A lone tryptophan sits in a loop of glutamate racemase from Syntrophus aciditrophicus, beside helices bearing leucines, valines and glutamates. This surface is the site for a 74-residue helical minibinder. Because every structure and outcome here is a model prediction, experiments might show something different.

Target: MNKNSPELHPIGVFDSGVGGLTVVRALMERLPFENILYFGDTARVPYGVKSVETINAYARQITEFLLRQEVKLLIIACNTMAAVARQSVESLSPVPVLDVIDAGARRAVAETRTHSVGVIGTPTTINSNAYARAICRLAPETRIFSQACALLVPLVEEGWLDHPVTRLTAQEYLRPVLAEHIDTLVLGCTHYPLLKALLQDVAGPDIHLVDSAEAMADATAELLQVQHLTNPERIPPEYRFYVTDVPLRFQQIGERFLGRSLPGVERVQL

Starting binder: FIEEIRRELQRLIEENVPEEYREFFQERLEELMELFEQLRRRHPNFEDPELIELIRELFEVFKRWVERFVEDHQ

The two are predicted to dock like this:
């Protein structure tokens, strides 16, 4: 096989934990012939309590690991790492780097008609202001209304994806943003694609939801095409999953996020 | 009712969560309490039994979240 054919090499996806598996799921669906390597730094979650310096050090370690696997593209699926460590990843990487915040922001700007955009996410993501900065850079006139939704993550991990408690919680979280008359709502967390149907119901039919995993998959497909990196082979792809720890409930939660059986997970030490 | 639950969850965090993660969960608890204040403003007497039960279930989800975190970090 030609080892100098970068288009045959895998896409590298990394996240702090299991949430990035929603991005992998979207990639599998959009790009069914691409090889994918996933890295989840499960031993060191949550990243939200770590200093920016520590998060950058972790992102560099993960990047070096994935580059040794000869990935053709790096995807930062973690919103926290995308917000504070994108430059560190990019400076180390000889291959293109994409992140979920840029992908989501570009999709929101492209979809909004009234230029009024809501953003929901974890408190860490919202307080970083990263989505607002990314959208403003692309479209300075856009009005941006953000809401931290701390309790949606544990509700998703509980598996209560269509539950009255989750609906009540989502209603209260979305109320202030919906009152601003947005036409587009960015789902700025890797967990939220699992709630997309519920969130659409709460937001109403006229609000366009930007699914960050879907936006990432589309941005990836576009970049691969433009840079001539799309895998031309029509054979079953290889999927490999690396983690730094395997908690007892990892398999169950990971399969929910991936939407299919999770193959063998390789534990690695960075 | 709500204040009793706040004290129970505060104690769970203080007694069981490793020190480096306590502030994280304390902030999440304050966010939960803010959500309940918003709900109380919309339902001034807070007398709907269905609403009260949903609130109790949300507290239980939060409690399990903390407990699972503690198990994973032992």
């Amino acid at each position: 096989m030609n080892k100098n054919s970068p288009e045959l090499h895998p896409i590298g996806v990394f996240d702090s934990g299991v949430g990035g598996l929603t991005v992998v799921r979207a990639l599998m669906e959009r790009l069914p012939f691409e090889n994918i390597l996933y890295f989840g730094d499960t031993a060191r979650v949550p990243y939200g309590v770590k200093s920016v310096e520590t998060i950058n050090a972790y992102a560099r370690q993960i990047t070096e690991f994935l580059l040794r696997q000869e990935v053709k593209l790096l995807i930062i699926a973690c919103n926290t790492m995308a917000a504070v460590a994108r430059q560190s990843v990019e400076s180390l990487s000889p291959v293109p780097v994409l992140d979920v915040i840029d992908a989501g922001a570009r999709r929101a700007v492209a979809e909004t008609r009234t230029h009024s955009v809501g953003v929901i996410g974890t408190p860490t993501t919202i307080n970083s202001n990263a989505y607002a900065r990314a959208i403003c850079r692309l479209a300075p006139e856009t009005r941006i209304f953000s809401q931290a939704c701390a309790l949606l993550v544990p509700l998703v991990e509980e598996g209560w994806l269509d539950h009255p408690v989750t609906r009540l919680t989502a209603q209260e979280y979305l109320r202030p943003v919906l009152a601003e008359h947005i036409d587009t709502l960015v789902l700025g967390c890797t967990h939220y694609p699992l709630l997309k149907a519920l969130l659409q119901d709460v937001a109403g039919p006229d609000i366009h939801l930007v699914d960050s995993a879907e936006a990432m998959a589309d941005a990836t497909a576009e970049l691969l095409q433009v840079q001539h990196l799309t895998n031309p082979e029509r054979i079953p792809p290889e999927y490999r999953f690396y983690v730094t720890d395997v908690p007892l409930r990892f398999q169950q939660i990971g399969e929910r996020f991936l939407g299919r059986s999770l193959p063998g997970v390789e534990r690695v030490q960075l | 009712f709500i204040e009793e639950i706040r004290r129970e969850l505060q104690r769970l965090i203080e007694e069981n969560v490793p020190e480096e993660y306590r502030e994280f969960f304390q902030e999440r608890l304050e966010e939960l309490m803010e959500l309940f204040e918003q709900l109380r403003r919309r339902h001034p007497n807070f007398e709907d039994p269905e609403l009260i039960e949903l609130i109790r279930e949300l507290f239980e989800v939060f409690k399990r979240w903390v407990e699972r975190f503690v198990e994973d970090h032992q």

Every mutation is in the binder, and each variant is built on and compared with the template, the best design so far.

Is binding diminished in the Tyr21Phe, Glu31Lys variant?

Result: No, predicted binding is about the same, and the template stays. In helix 2, Phe21 still lies against target Pro46 and Val49 but lacks the hydroxyl that bonded to target Lys50, suggesting that this bond is dispensable. Lys31 rests on target Ala150, which Glu31 only grazed.

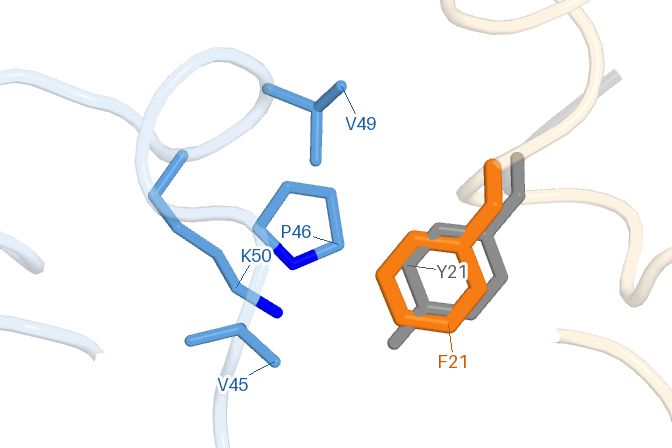
Tyr21Phe near target Val45, Pro46, Val49 and Lys50, with the old side chain gray, the new one orange and target residues blue, as in all close-ups. The close-ups each come from a single predicted structure, whose polar contacts are dashed; the text follows the consensus of the predictions, so the two can differ.

What happens to binding with Tyr21Leu, Arg42Leu and Leu58Tyr?

Result: It likely drops sharply, so the template stays. Leu21 keeps the nonpolar contacts of Tyr21, and Tyr58 in helix 3 adds a hydrogen bond to target Thr169. Leu42, however, cannot form the salt bridge that Arg42 made with target Glu172. That loss is a plausible cause, though it is not tested alone.

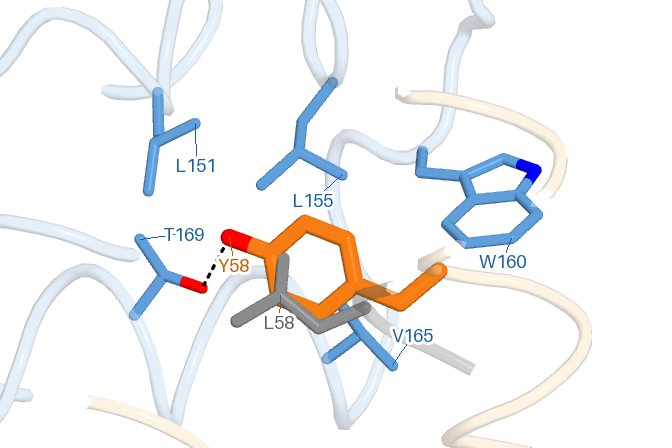
Leu58Tyr among target Leu151, Leu155, Trp160, Val165 and Thr169.

What does Arg68Leu do to binding?

Result: It strengthens predicted binding, and this variant becomes the template. In helix 3, Arg68 formed a salt bridge with target Glu158 but also put a positive charge beside target Arg249. Leucine keeps the contact with Arg249 and carries no charge. Relief from repulsion probably outweighs the lost bridge, especially as binder Arg64 still engages Glu158.

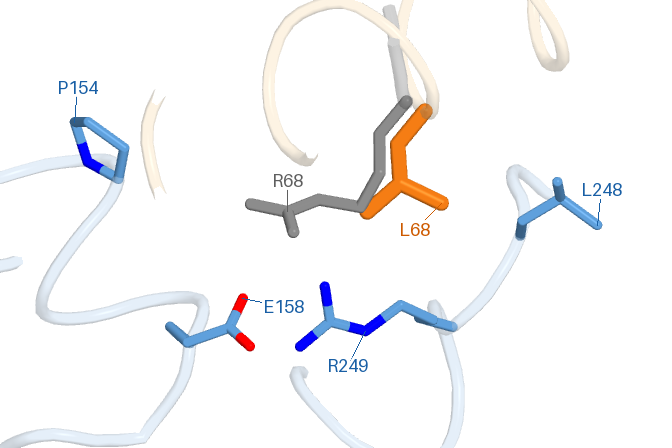
Arg68Leu with target Pro154, Glu158, Leu248 and Arg249.

Do Leu35Tyr, Phe69Trp and Glu71Leu help, hurt or make no difference?

Result: They hurt predicted binding badly and are dropped. In the template, Leu35 meets target Thr169 and Glu172, Phe69 meets target Pro46, and Glu71 meets target Leu248. The larger rings may crowd the interface, but the variant has no reliable bound structure in which to check.

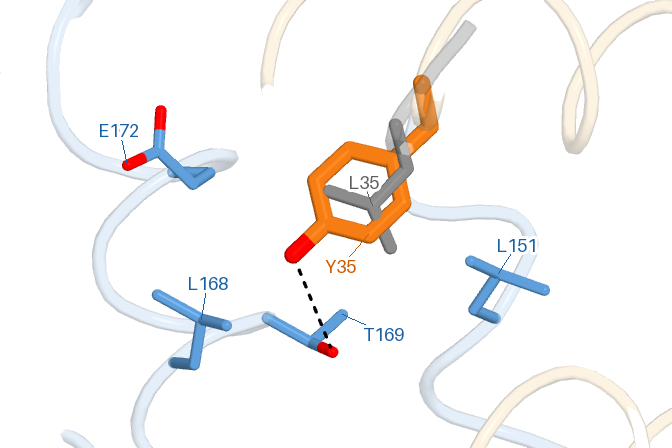
Leu35Tyr beside target Leu151, Leu168, Thr169 and Glu172.

Is binding diminished in the Phe24Trp, Gln38His, Arg42Lys variant?

Result: Yes, predicted binding is greatly diminished, and the template stands. Along helix 2, Phe24 lay on target Val49, Gln38 skimmed target Glu172, and Arg42 paired with that glutamate. Lysine preserves the charge, though with shorter reach and fewer hydrogen-bond donors. The variant cannot be placed with confidence, so the cause remains open.

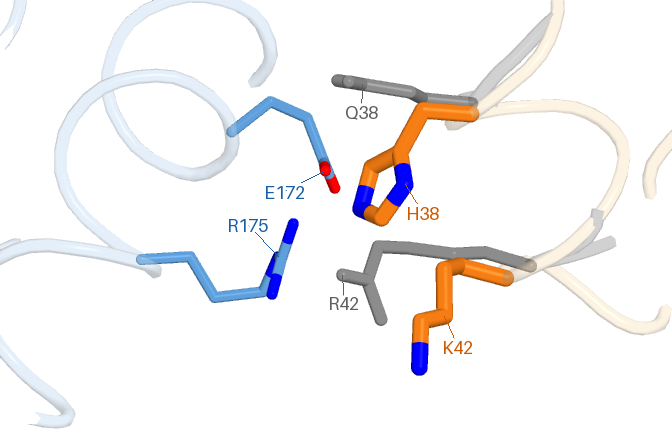
Arg42Lys and Gln38His by target Glu172 and Arg175.

What happens to binding with Glu20Lys, Tyr21Trp and Leu58Trp?

Result: It likely stays put, as does the template. Lys20 loses a faint contact with target Lys50, and Trp21 retains only target Pro46. Trp58 keeps target Leu155 and Val165, reaches Leu151 and hydrogen-bonds to Thr169, while binder Val61 and Phe62 lose some packing. Position 58 seems able to hold a large ring, perhaps at its neighbors' expense.

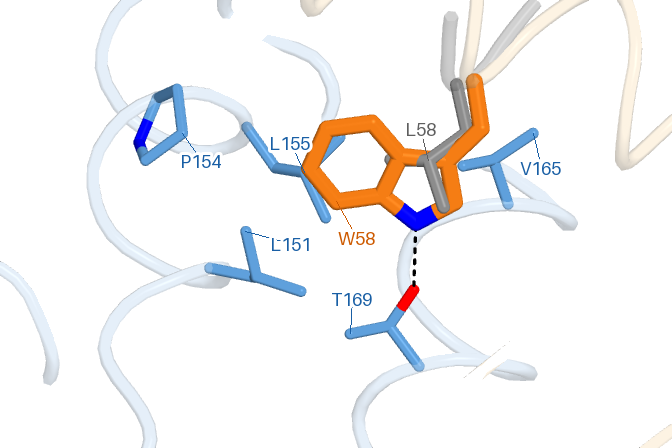
Leu58Trp among target Leu151, Pro154, Leu155, Val165 and Thr169.

What do Leu29Gln and Leu68Tyr do to binding?

Result: They strengthen it in the prediction, and both enter the template. Position 29 has no lasting contact with the target before or after. Tyr68, like leucine, lies against target Arg249. An aromatic face can interact favorably with arginine's positive charge, which may explain the gain, although Gln29 could contribute indirectly.

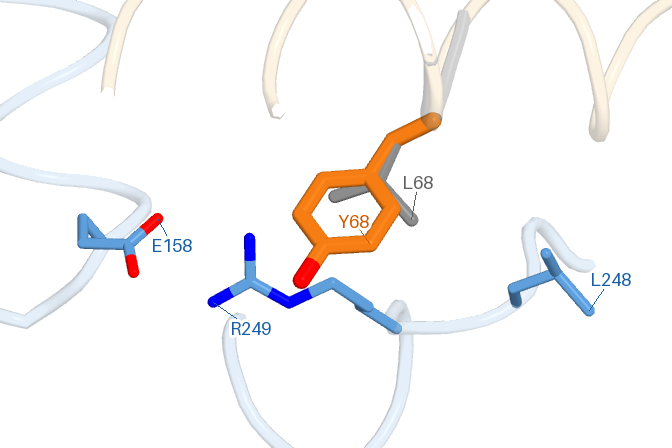
Leu68Tyr near target Glu158, Leu248 and Arg249.

Do Val61Arg, Phe62Ile and Phe69Trp help, hurt or make no difference?

Result: They hurt heavily in the prediction, and none is kept. Val61 nestled among target Pro154, Leu155, Glu158 and Trp160, while Phe62 touched target Leu151 and Phe69 target Pro46. No trustworthy complex emerges. A long, charged arginine may fit poorly in the valine's largely nonpolar niche, but Trp69 is also suspect, having appeared in an earlier setback.

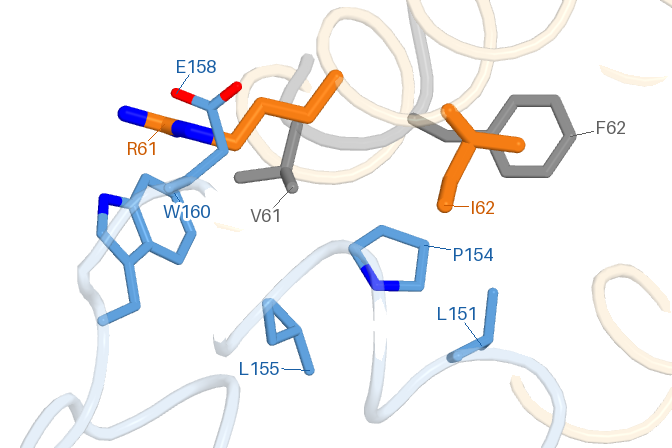
Val61Arg and Phe62Ile facing target Leu151, Pro154, Leu155, Glu158 and Trp160.

Is binding diminished in the Tyr21Ala, Arg28Met, Gln38Tyr variant?

Result: Yes, severely, according to the prediction, so the template remains. Tyr21 covered target Pro46 and Val49, Arg28 leaned on target Pro123, and Gln38 brushed target Glu172. Alanine is probably too small to cover the same surface, but with the binder's placement uncertain, no mutation can be singled out.

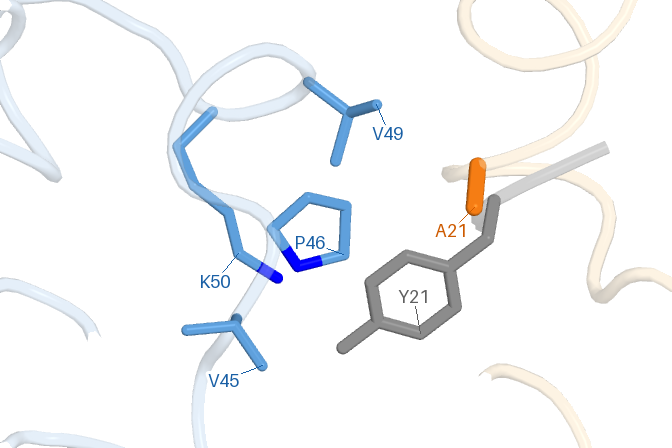
Tyr21Ala beside target Val45, Pro46, Val49 and Lys50.

What happens to binding with Leu35Ile and Leu54Trp?

Result: It likely falls steeply, and both are discarded. Ile35 keeps target Glu172 and adds Tyr173. Trp54, in helix 3, touches target Pro164, Val165 and Leu168 just as leucine did. These contacts do not explain the decline.

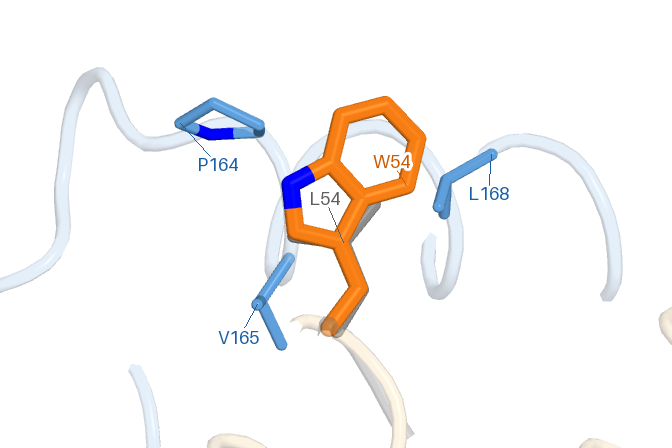
Leu54Trp against target Pro164, Val165 and Leu168.

What do Phe1Met, His43Tyr and Glu57Gln do to binding?

Result: They strengthen predicted binding and together form the new template. Position 1 stays clear of the target. Tyr43, in a loop, reaches target Leu168, where histidine had no stable contact. Gln57 keeps the glutamate's packing on target Trp160 and Val165 but sheds its charge. Either the added contact or a neutral side chain against these nonpolar residues could account for the gain.

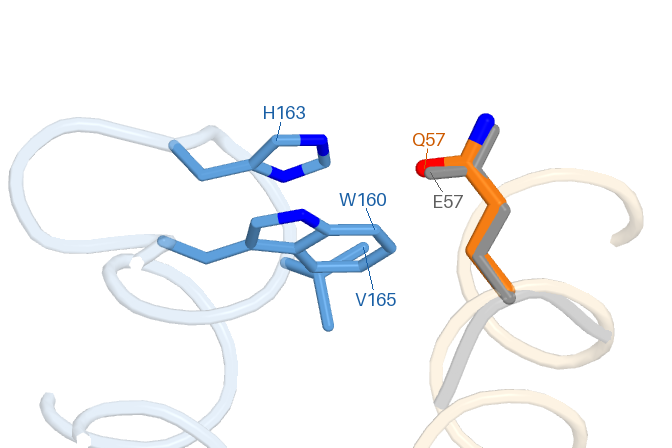
Glu57Gln near target Trp160, His163 and Val165.

Does Ile52Glu help, hurt or make no difference?

Result: It is predicted to be roughly neutral, leaving the template unchanged. Neither side chain at this helix 3 position makes sustained contact with the target, which probably explains why so large a chemical change matters so little.

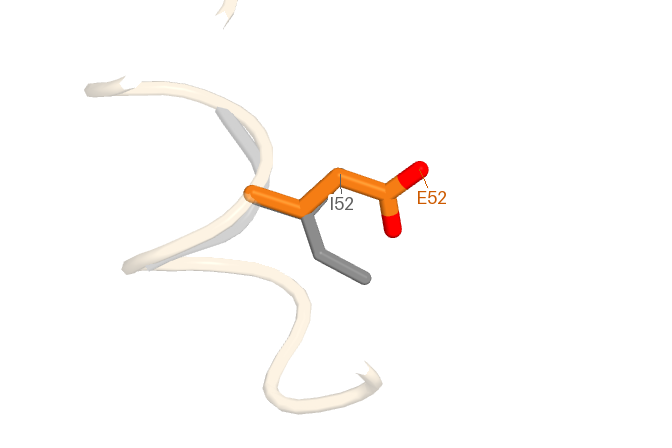
Ile52Glu, with no target residue near enough to draw.

Is binding diminished in the Leu12Tyr, Leu39Phe, Leu54Tyr variant?

Result: No, predicted binding is enhanced, and all three pass into the template. Position 12, in helix 1, remains outside the interface. Phe39 keeps the leucine's contacts with target Leu168 and Glu172, and binder Leu35 gains target Tyr173. Tyr54 gives up target Pro164, retains Val165 and Leu168, and hydrogen-bonds to Thr169. A ring with a polar tip may suit this mixed surface, though its contribution is not isolated.

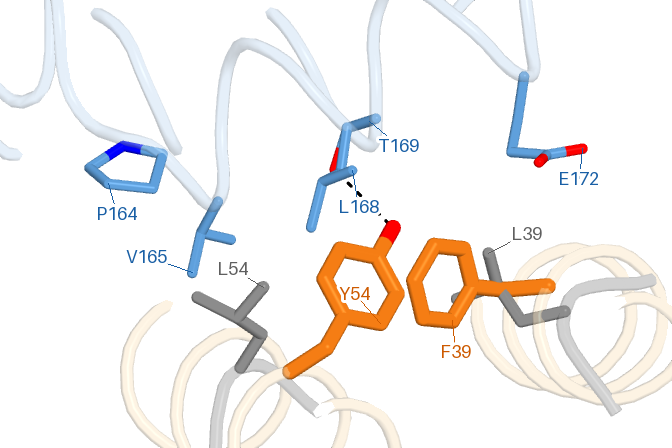
Leu54Tyr and Leu39Phe with target Pro164, Val165, Leu168, Thr169 and Glu172.

What happens to binding with Glu31Asp, Arg42Val and Val61Tyr?

Result: It likely plunges, and the template is retained. Glu31 lay on target Pro123 and Ala150, and aspartate is shorter. Valine cannot replace the salt bridge from Arg42 to target Glu172, and tyrosine may overfill the niche of Val61 beside target Trp160. With no dependable bound structure, these remain conjectures.

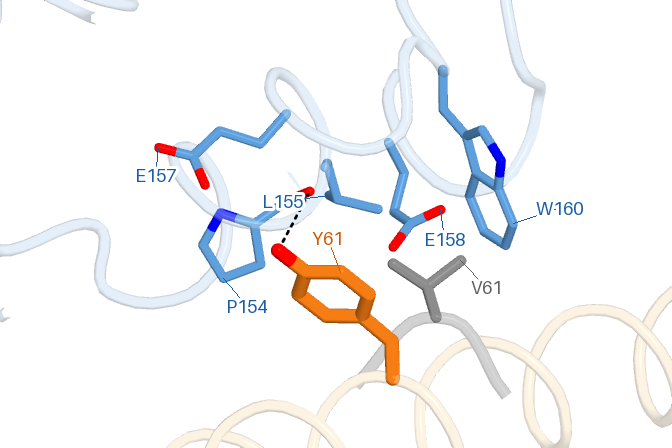
Val61Tyr among target Pro154, Leu155, Glu157, Glu158 and Trp160.

What do Glu31Lys and Arg64Lys do to binding?

Result: They weaken predicted binding and are not adopted. Lys31 keeps target Ala150 but loses Pro123, while Lys64 preserves the salt bridge to target Glu158. Since Lys31 appeared in a neutral variant, the bridge may work better with arginine, but that earlier variant had a different template and a different accompanying mutation.

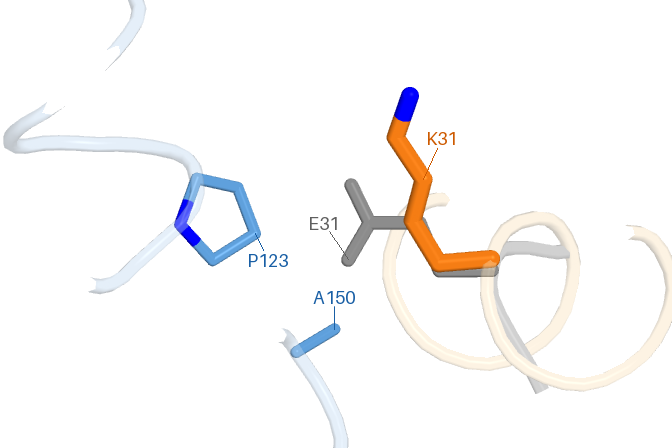
Glu31Lys next to target Pro123 and Ala150.

The best design is therefore the template carrying Phe1Met, Leu12Tyr, Leu29Gln, Leu39Phe, His43Tyr, Leu54Tyr, Glu57Gln and Arg68Tyr. Its interface is modelled with confidence, and its predicted binding is far better than the starting binder's.

Final binder: MIEEIRRELQRYIEENVPEEYREFFQERQEELMELFEQFRRRYPNFEDPELIEYIRQLFEVFKRWVEYFVEDHQ

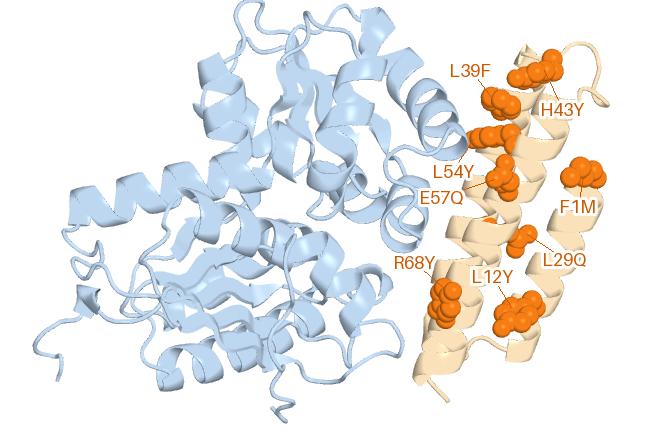
The final complex, with the target pale blue, the binder pale orange and side chains that differ from the start as orange spheres.

What does this target want? The predictions favor two binder helices laying nonpolar side chains along the site: Leu32, Leu58 and Phe62 on target Leu151, compact Val61 by target Trp160, Phe39 and Tyr54 on target Leu168, and Tyr21, Phe24 and Phe69 on target Pro46. They favor arginines at binder positions 42 and 64, facing target Glu172 and Glu158, but an uncharged residue at 68, facing target Arg249. That last preference is the only gain traced to a single mutation.

The predictions argue against replacing binder Leu35 or Arg42, enlarging Val61 or Phe69, and swapping the ring at 21 for leucine or alanine. Each of these changes came with other mutations, so they are cautions rather than firm rules.